# Substitutions in a minibinder against a Cryptosporidium PITH domain

The target was a PITH domain-containing protein from Cryptosporidium.

Target sequence: MKNHTSIIDYIQRKSVECLNENSKFPISNALFQSNLETYCSSLDDHELFIRFYFTQPMRLSSISFRLSEEDVKQGYGPKLVKLFVNCEPYSLHDAESEDSTQEIKISKSQLITGEPIELRFVKFQNVSFLQIYVSENHGAEQTRIGRINIYGEQGNYVDITKWKAKDESEHA

Starting minibinder: NSSSSSASKRRREKLMKLVERRRQRMQNKHKKIEDAKAAMAAAGGGEEGAEAQEKIERLEKRIEELQARSKYAREQMQ

Predicted structure:
């Protein structure tokens, strides 16, 4: 609980993109709403490809996906998700074919409860750019995501301004 | 050498799996196009017919995208 601080507020909202989204059900429904009354939907098939910058480097500890129980039962939820950090923006082709920073499996029960899925600590220490690719869903013709949450804290970024100011005062 | 040959085989297998998955996705979209055409014919036009036509056009564009991905993957296997 106290290790699960949401960092959604650190997302640069103007940087958010989602490839293959249905414009009637955009990714903002899943990132910036606090309830499951709506969702982000793919336009067709399983693919959703979400990406954004944080306002500062972040340490990511876990990620959660939620969807209404009815939509989970119908197979709309993501099942396999590839995460890419701090690399160039990918196309859908790249996301499908490239090795990811981490691939996570999401059970139907985790979608219903929103249980956070742990991320590999070493690989998520200073994330500035995150790409999230749904590579498989639970069987429906589209993918839906009701809520995404990302948990973490300020990364291992050292404030170079403070370090540099201290160093200069000692030498000056 | 044998380790280089093993890595090459695994990469080729991954590419073959991608091409096959894309082929199956294209087949599913062709089926959805046929279902949408049947729905359009049953509706006889109107709002339901217009929605079916839009779905067909989007599916056709997605098939073209998957064909392009598959062409690239096959070239890499050669």
């Amino acid at each position: 609980m106290k290790n699960h601080t949401s960092i959604i507020d650190y997302i640069q909202r103007k940087s958010v993109e989602c490839l293959n989204e249905n414009s009637k059900f955009p990714i903002s429904n899943a990132l910036f709403q606090s309830n499951l009354e709506t969702y982000c939907s793919s336009l067709d098939d399983h693919e959703l490809f979400i990406r954004f910058y944080f306002t500062q480097p972040m340490r990511l500890s876990s990620i959660s996906f939620r969807l209404s129980e009815e939509d989970v039962k119908q197979g709309y939820g993501p099942k396999l998700v590839k995460l890419f950090v701090n690399c160039e923006p990918y196309s859908l082709h790249d996301a499908e074919s490239e090795d990811s920073t981490q691939e996570i499996k999401i059970s139907k029960s985790q979608l219903i409860t929103g249980e956070p899925i742990e991320l590999r600590f070493v690989k998520f220490q200073n994330v500035s750019f995150l790409q999230i690719y749904v590579s498989e869903n639970h069987g429906a013709e589209q993918t839906r995501i009701g809520r995404i949450n990302i948990y973490g804290e300020q990364g291992n970024y050292v404030d170079i301004t403070k370090w540099k100011a201290k160093d200069e005062s000692e030498h000056a | 050498n044998s380790s280089s040959s093993s890595a090459s085989k695994r990469r080729r297998e991954k590419l073959m799996k991608l091409v096959e998955r894309r082929r199956q996705r294209m087949q599913n979209k062709h089926k959805k196009i046929e279902d949408a055409k049947a729905a359009m014919a049953a509706a006889g036009g109107g709002e339901e017919g217009a929605e079916a036509q839009e779905k067909i056009e989007r599916l056709e564009k997605r098939i073209e995208e998957l064909q392009a991905r598959s062409k690239y993957a096959r070239e890499q296997m050669q």

Every structure and outcome here was predicted by a model, and none was tested experimentally.

## R69Y

In predicted binding, R69Y left the binder on par with the starting design, our first baseline. Neither arginine nor tyrosine at this site on helix 2 gave a reliable placement on the target.

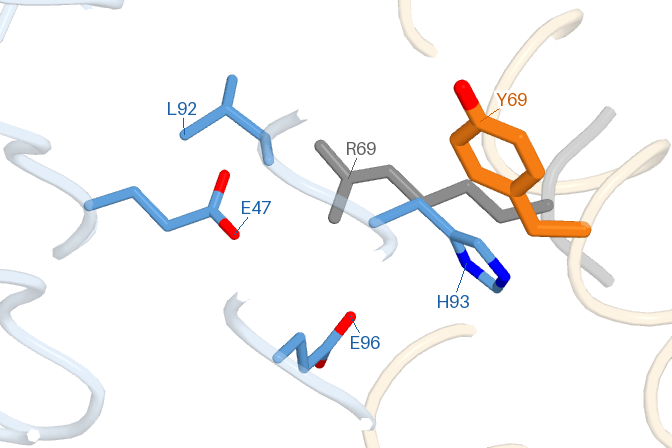
R69Y near target Glu47, Leu92, His93 and Glu96, with the old side chain gray, the new one orange and target residues blue. Throughout, dashed lines are the polar contacts of just the one model drawn; only those that persist from model to model count as bonds in the text.

## K29Y

Honestly, K29Y, on helix 1, looked like a wash in the model. The binder still found no convincing position, so the baseline stayed.

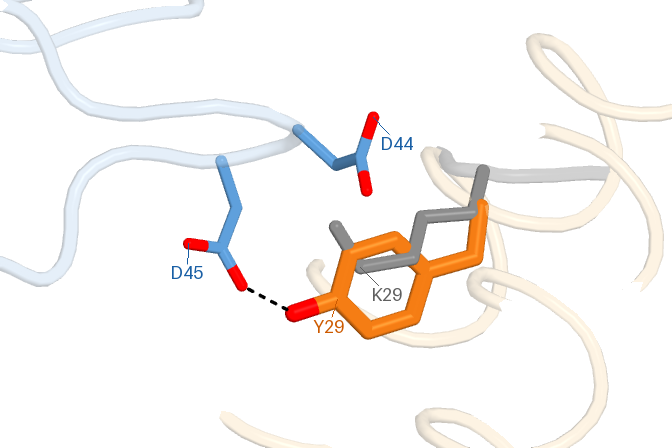
K29Y with target Asp44 and Asp45.

## L18I/R21K

The binder bearing L18I/R21K was predicted to engage the target far more tightly than the baseline. A defined complex emerged, with Ile18 on binder helix 1 resting against target Glu96 and Ser97, while neighboring binder Lys21 made no consistent contact. Isoleucine branches closer to the backbone than leucine and may have fitted that surface better, although the substitutions shared the credit. This became the baseline.

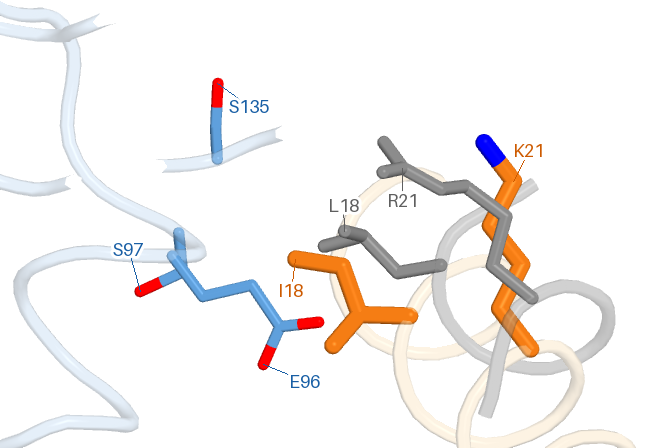
L18I/R21K with target Glu96, Ser97 and Ser135.

## R25H/R62L

The R25H/R62L variant was computed to associate far less readily than the baseline. Binder Arg25 and Arg62, one on each helix, had both formed salt bridges with Asp45 and Glu47 in an acidic target loop, and Arg25 also reached target Glu96. Without them the model could no longer place the binder reliably, plausibly because so much complementary charge had gone.

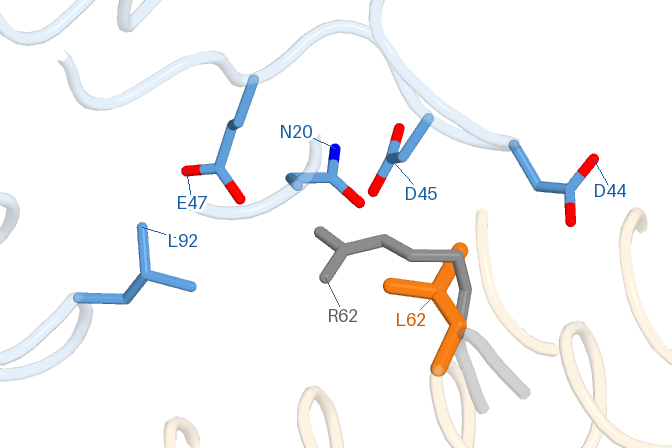
R62L with target Asn20, Asp44, Asp45 and Glu47.

## R25M

For binding the target, R25M made the design inferior to the baseline in the prediction. Methionine lay against target Asp45, His46 and Glu47 but, being neutral, could not replace arginine's salt bridges. The binder shifted, its Lys29 and Arg58 gaining contacts with target Asp44 while its Arg11 and Lys14 let go of target Glu98 and Ser97, respectively.

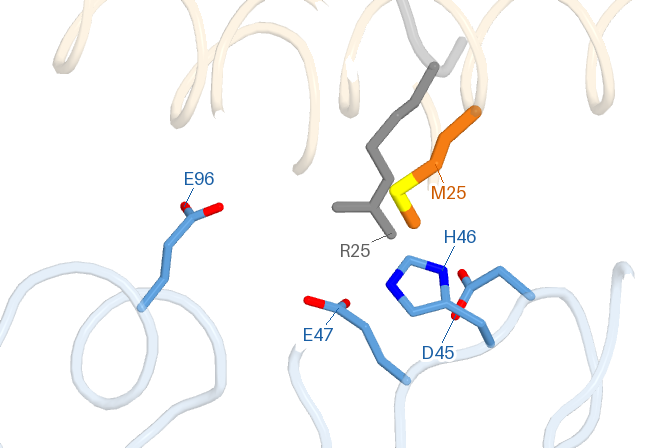
R25M with target Asp45, His46, Glu47 and Glu96.

## R22Q/R25N

The R22Q/R25N mutant looked like a large step backward in the model. Binder Gln22 hydrogen-bonded to target Glu96, where arginine had made a salt bridge while also bonding to target His93. The short binder Asn25 only grazed the acidic loop. Neutral amides were apparently poor stand-ins for this pair of long, charged side chains.

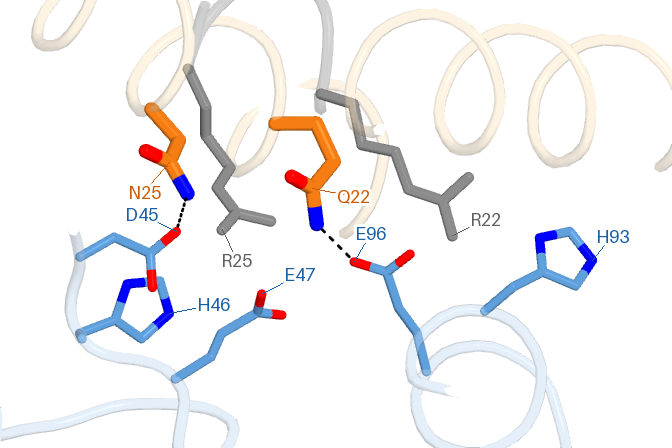
R22Q/R25N with target Asp45, His46, Glu47, His93 and Glu96.

## R62F/Y72K

With R62F/Y72K, the binder was expected to hold the target about as tightly as the baseline. Binder Phe62 gave up arginine's salt bridges and leaned on target Asn20, Leu43 and Asp44, while binder Lys72 touched target His93 as tyrosine had. Packing may have offset the lost bridges, or the two substitutions may have cancelled out. The pair was not kept.

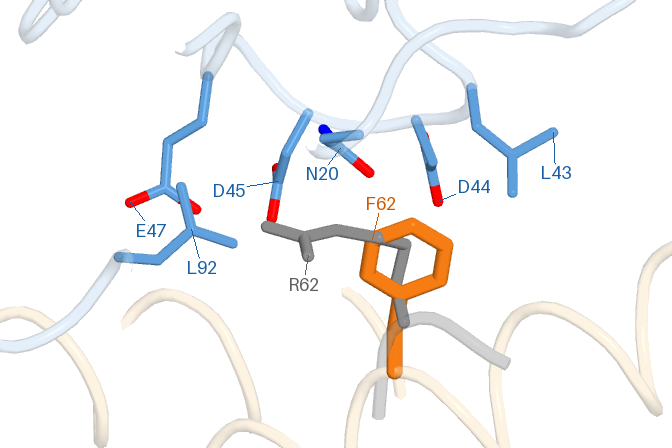
R62F with target Asn20, Leu43, Asp44, Asp45 and Glu47.

## R25V/R58E

The R25V/R58E variant was predicted to associate much less readily than the baseline. Binder Val25 reached only target Asp45, without a salt bridge. Binder Glu58 still lay against target Leu43, but brought negative charge toward the acidic loop, which probably did not help. The binder moved, losing contacts with target Ser97 and Glu98.

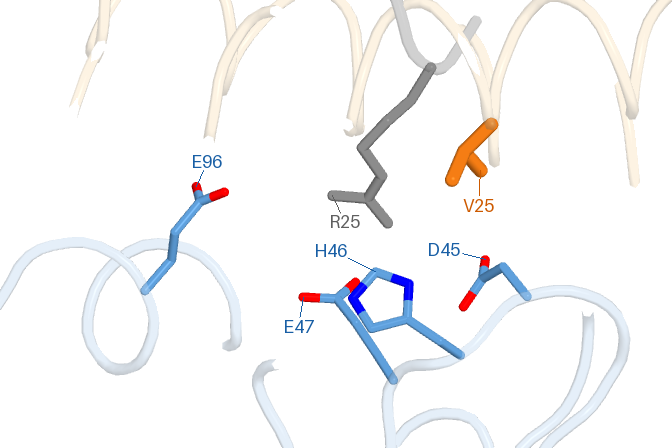
R25V with target Asp45, His46, Glu47 and Glu96.

## K32H

In modelled binding, K32H put the design level with the baseline, and it was not retained. Binder Lys32 had formed a salt bridge with target Glu141, which histidine merely brushed. That bridge seemed dispensable, though a new hydrogen bond from binder Arg58 to the backbone of target Leu43 may have compensated.

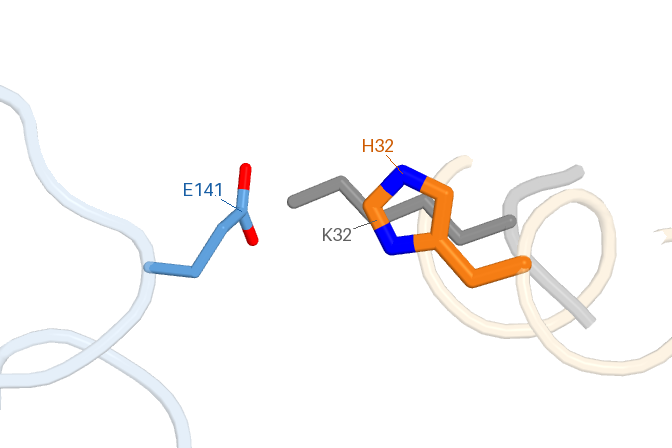
K32H with target Glu141.

## K14A/I18L

Frankly, K14A/I18L looked like a major setback in the prediction. Binder Lys14 had bonded to the backbone of target Ser97 and paired with target Asp99, beside the patch covered by binder Ile18. Now no dependable complex formed. Binder Lys21 was still present, so it could not hold the complex together against these two losses, whose separate costs remained unknown.

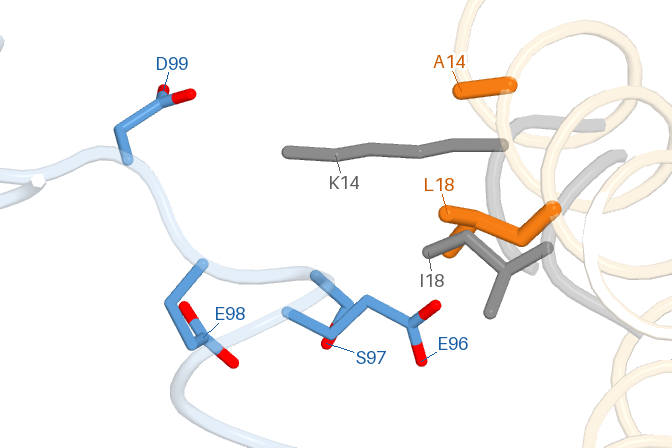
K14A/I18L with target Glu96, Ser97, Glu98 and Asp99.

## R25W

The binder carrying R25W was computed to engage far less tightly than the baseline. This substitution alone removed the arginine that bridged target Asp45, Glu47 and Glu96, and left the binder without a credible placement. A bulky, rigid, neutral ring presumably suited neither the space nor the charge.

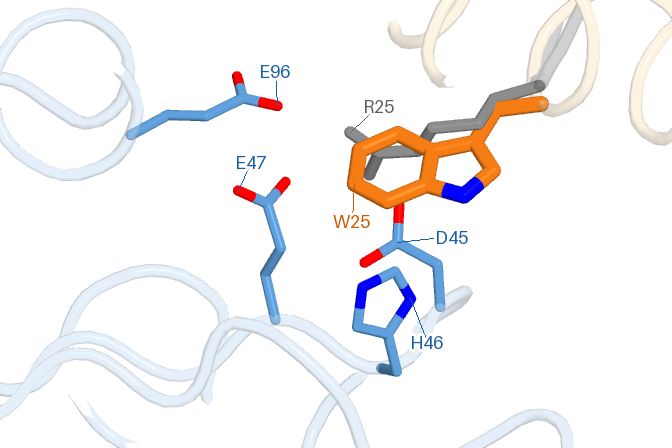
R25W with target Asp45, His46, Glu47 and Glu96.

## Y72K/Q76E

The Y72K/Q76E variant was predicted to associate more readily, and it became the baseline. Near the end of binder helix 2, Lys72 stayed against target His93 and added a salt bridge to target Asp94, while binder Glu76 preserved glutamine's hydrogen bond to His93. The new charge pair may have helped, but neither substitution was tried alone. Elsewhere, binder Arg25 lost its bridge to target Glu96.

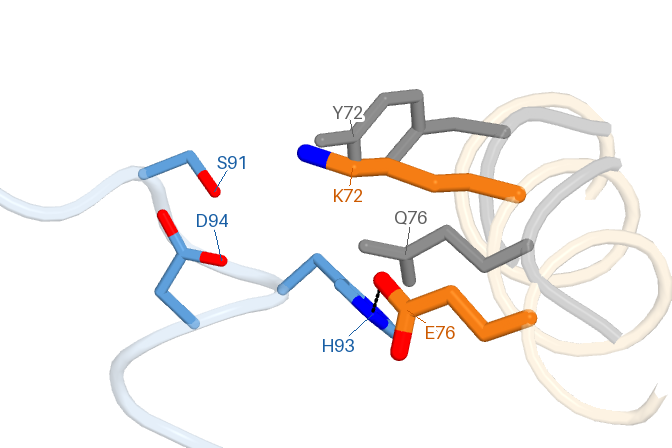
Y72K/Q76E with target Ser91, His93 and Asp94.

## A73H

As for predicted binding, A73H left the design inferior to the baseline. Binder Ala73 had scarcely reached target His93, whereas histidine hydrogen-bonded to both His93 and Ser97 on the target helix. However, binder Arg22 lost its own bond to His93, so the added contacts may have disturbed a better arrangement.

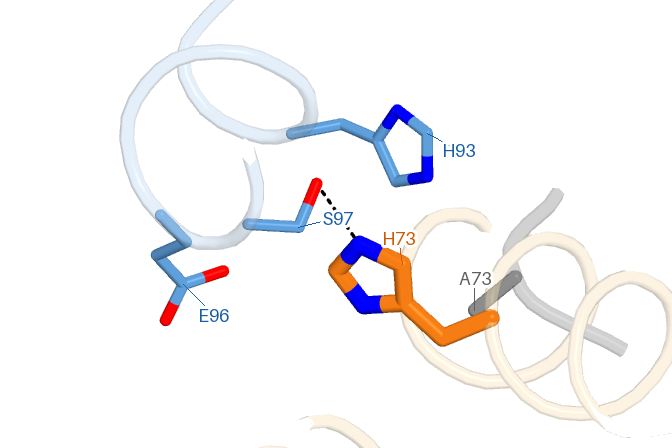
A73H with target His93, Glu96 and Ser97.

## R25M on the Y72K/Q76E baseline

In this round, R25M looked like an improvement in the model and became the baseline. Methionine again traded salt bridges for packing against target Asp45, His46 and Glu47. Binder Lys21 and Lys29 gained hydrogen bonds to the backbones of target Ser135 and Asp44, respectively.

Why the reversal? With Y72K/Q76E in place, binder Arg25 had already lost target Glu96, so perhaps there was less to give up. This time, too, binder Lys14 kept hold of target Ser97.

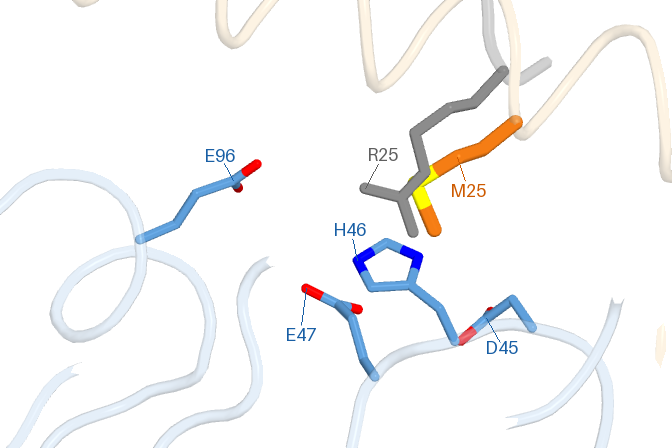
R25M with target Asp45, His46, Glu47 and Glu96.

## I18N/L59K

The binder bearing I18N/L59K was predicted to grip far less tightly than the baseline. Binder Asn18 gained a hydrogen bond to the backbone of target Glu96 but no longer covered target Ser97, whose bond to binder Lys14 also went. Binder Lys59 added a salt bridge to target Asp44 just as binder Arg58 lost one. The new polar contacts apparently failed to repay those losses.

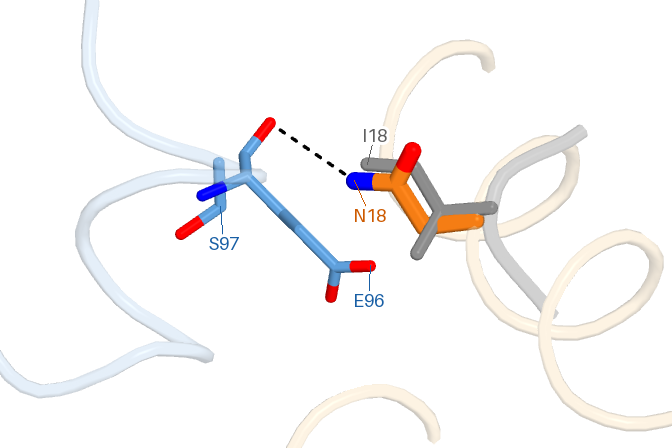
I18N with target Glu96 and Ser97.

## A73H on the R25M baseline

Here the A73H variant was computed to associate far less readily than the baseline. Histidine pressed against target His93 without its earlier hydrogen bonds, and binder Arg22 gained packing on target Glu96. These contacts did not explain so large a drop.

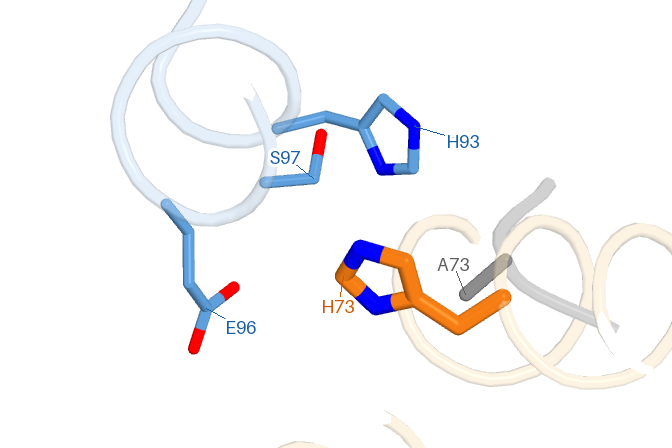
A73H with target His93, Glu96 and Ser97.

## K21H/R69I

In terms of predicted binding, K21H/R69I made the design far inferior to the baseline. Binder His21 lacked lysine's bond to the backbone of target Ser135. Binder Ile69 still touched target His93, but lost arginine's contact with target Leu92 and its bridges to target Glu47 and Glu96. Reach and positive charge probably mattered at one or both sites.

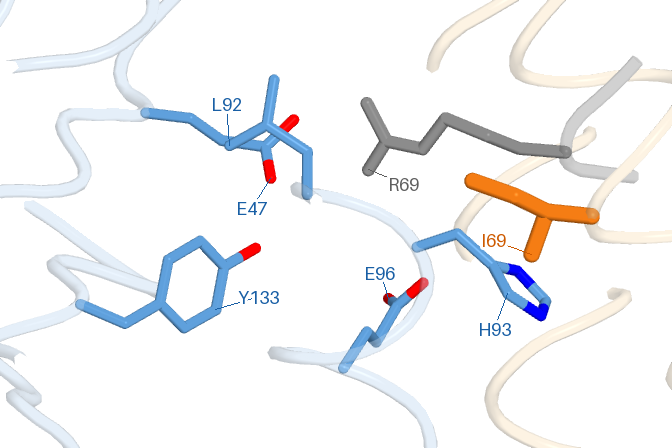
R69I with target Glu47, Leu92, His93, Glu96 and Tyr133.

## L18I/R21K/R25M/Y72K/Q76E

The best design overall carried these five substitutions. It had a confidently modelled interface and was predicted to bind far better than the start.

Final sequence: NSSSSSASKRRREKLMKIVEKRRQMMQNKHKKIEDAKAAMAAAGGGEEGAEAQEKIERLEKRIEELQARSKKAREEMQ

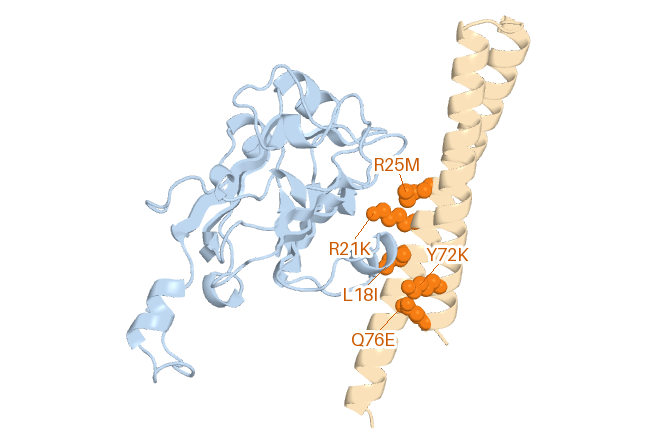
The whole final complex, with the target pale blue, the binder pale orange and side chains that differ from the start as orange spheres.

So what did this target want? The predictions favored long, positive side chains facing its acidic surface: binder Lys29, Arg58 and Arg62 along the target loop from Asp44 to Glu47, binder Arg22 and Arg69 at target Glu96, and binder Lys14 at target Asp99. They also favored designs with binder Ile18 against target Glu96 and Ser97, binder Lys21 reaching the backbone of target Ser135, and binder Lys72 and Glu76 beside target His93. Much of that evidence came from paired substitutions.

At binder position 25, the predictions preferred a long, flexible side chain: arginine at first, and methionine once Y72K/Q76E was present. They argued against tryptophan there, against histidine in place of the small binder Ala73, and against the pairs that shortened residue 25, replaced Ile18, or removed Lys21 and Arg69 together.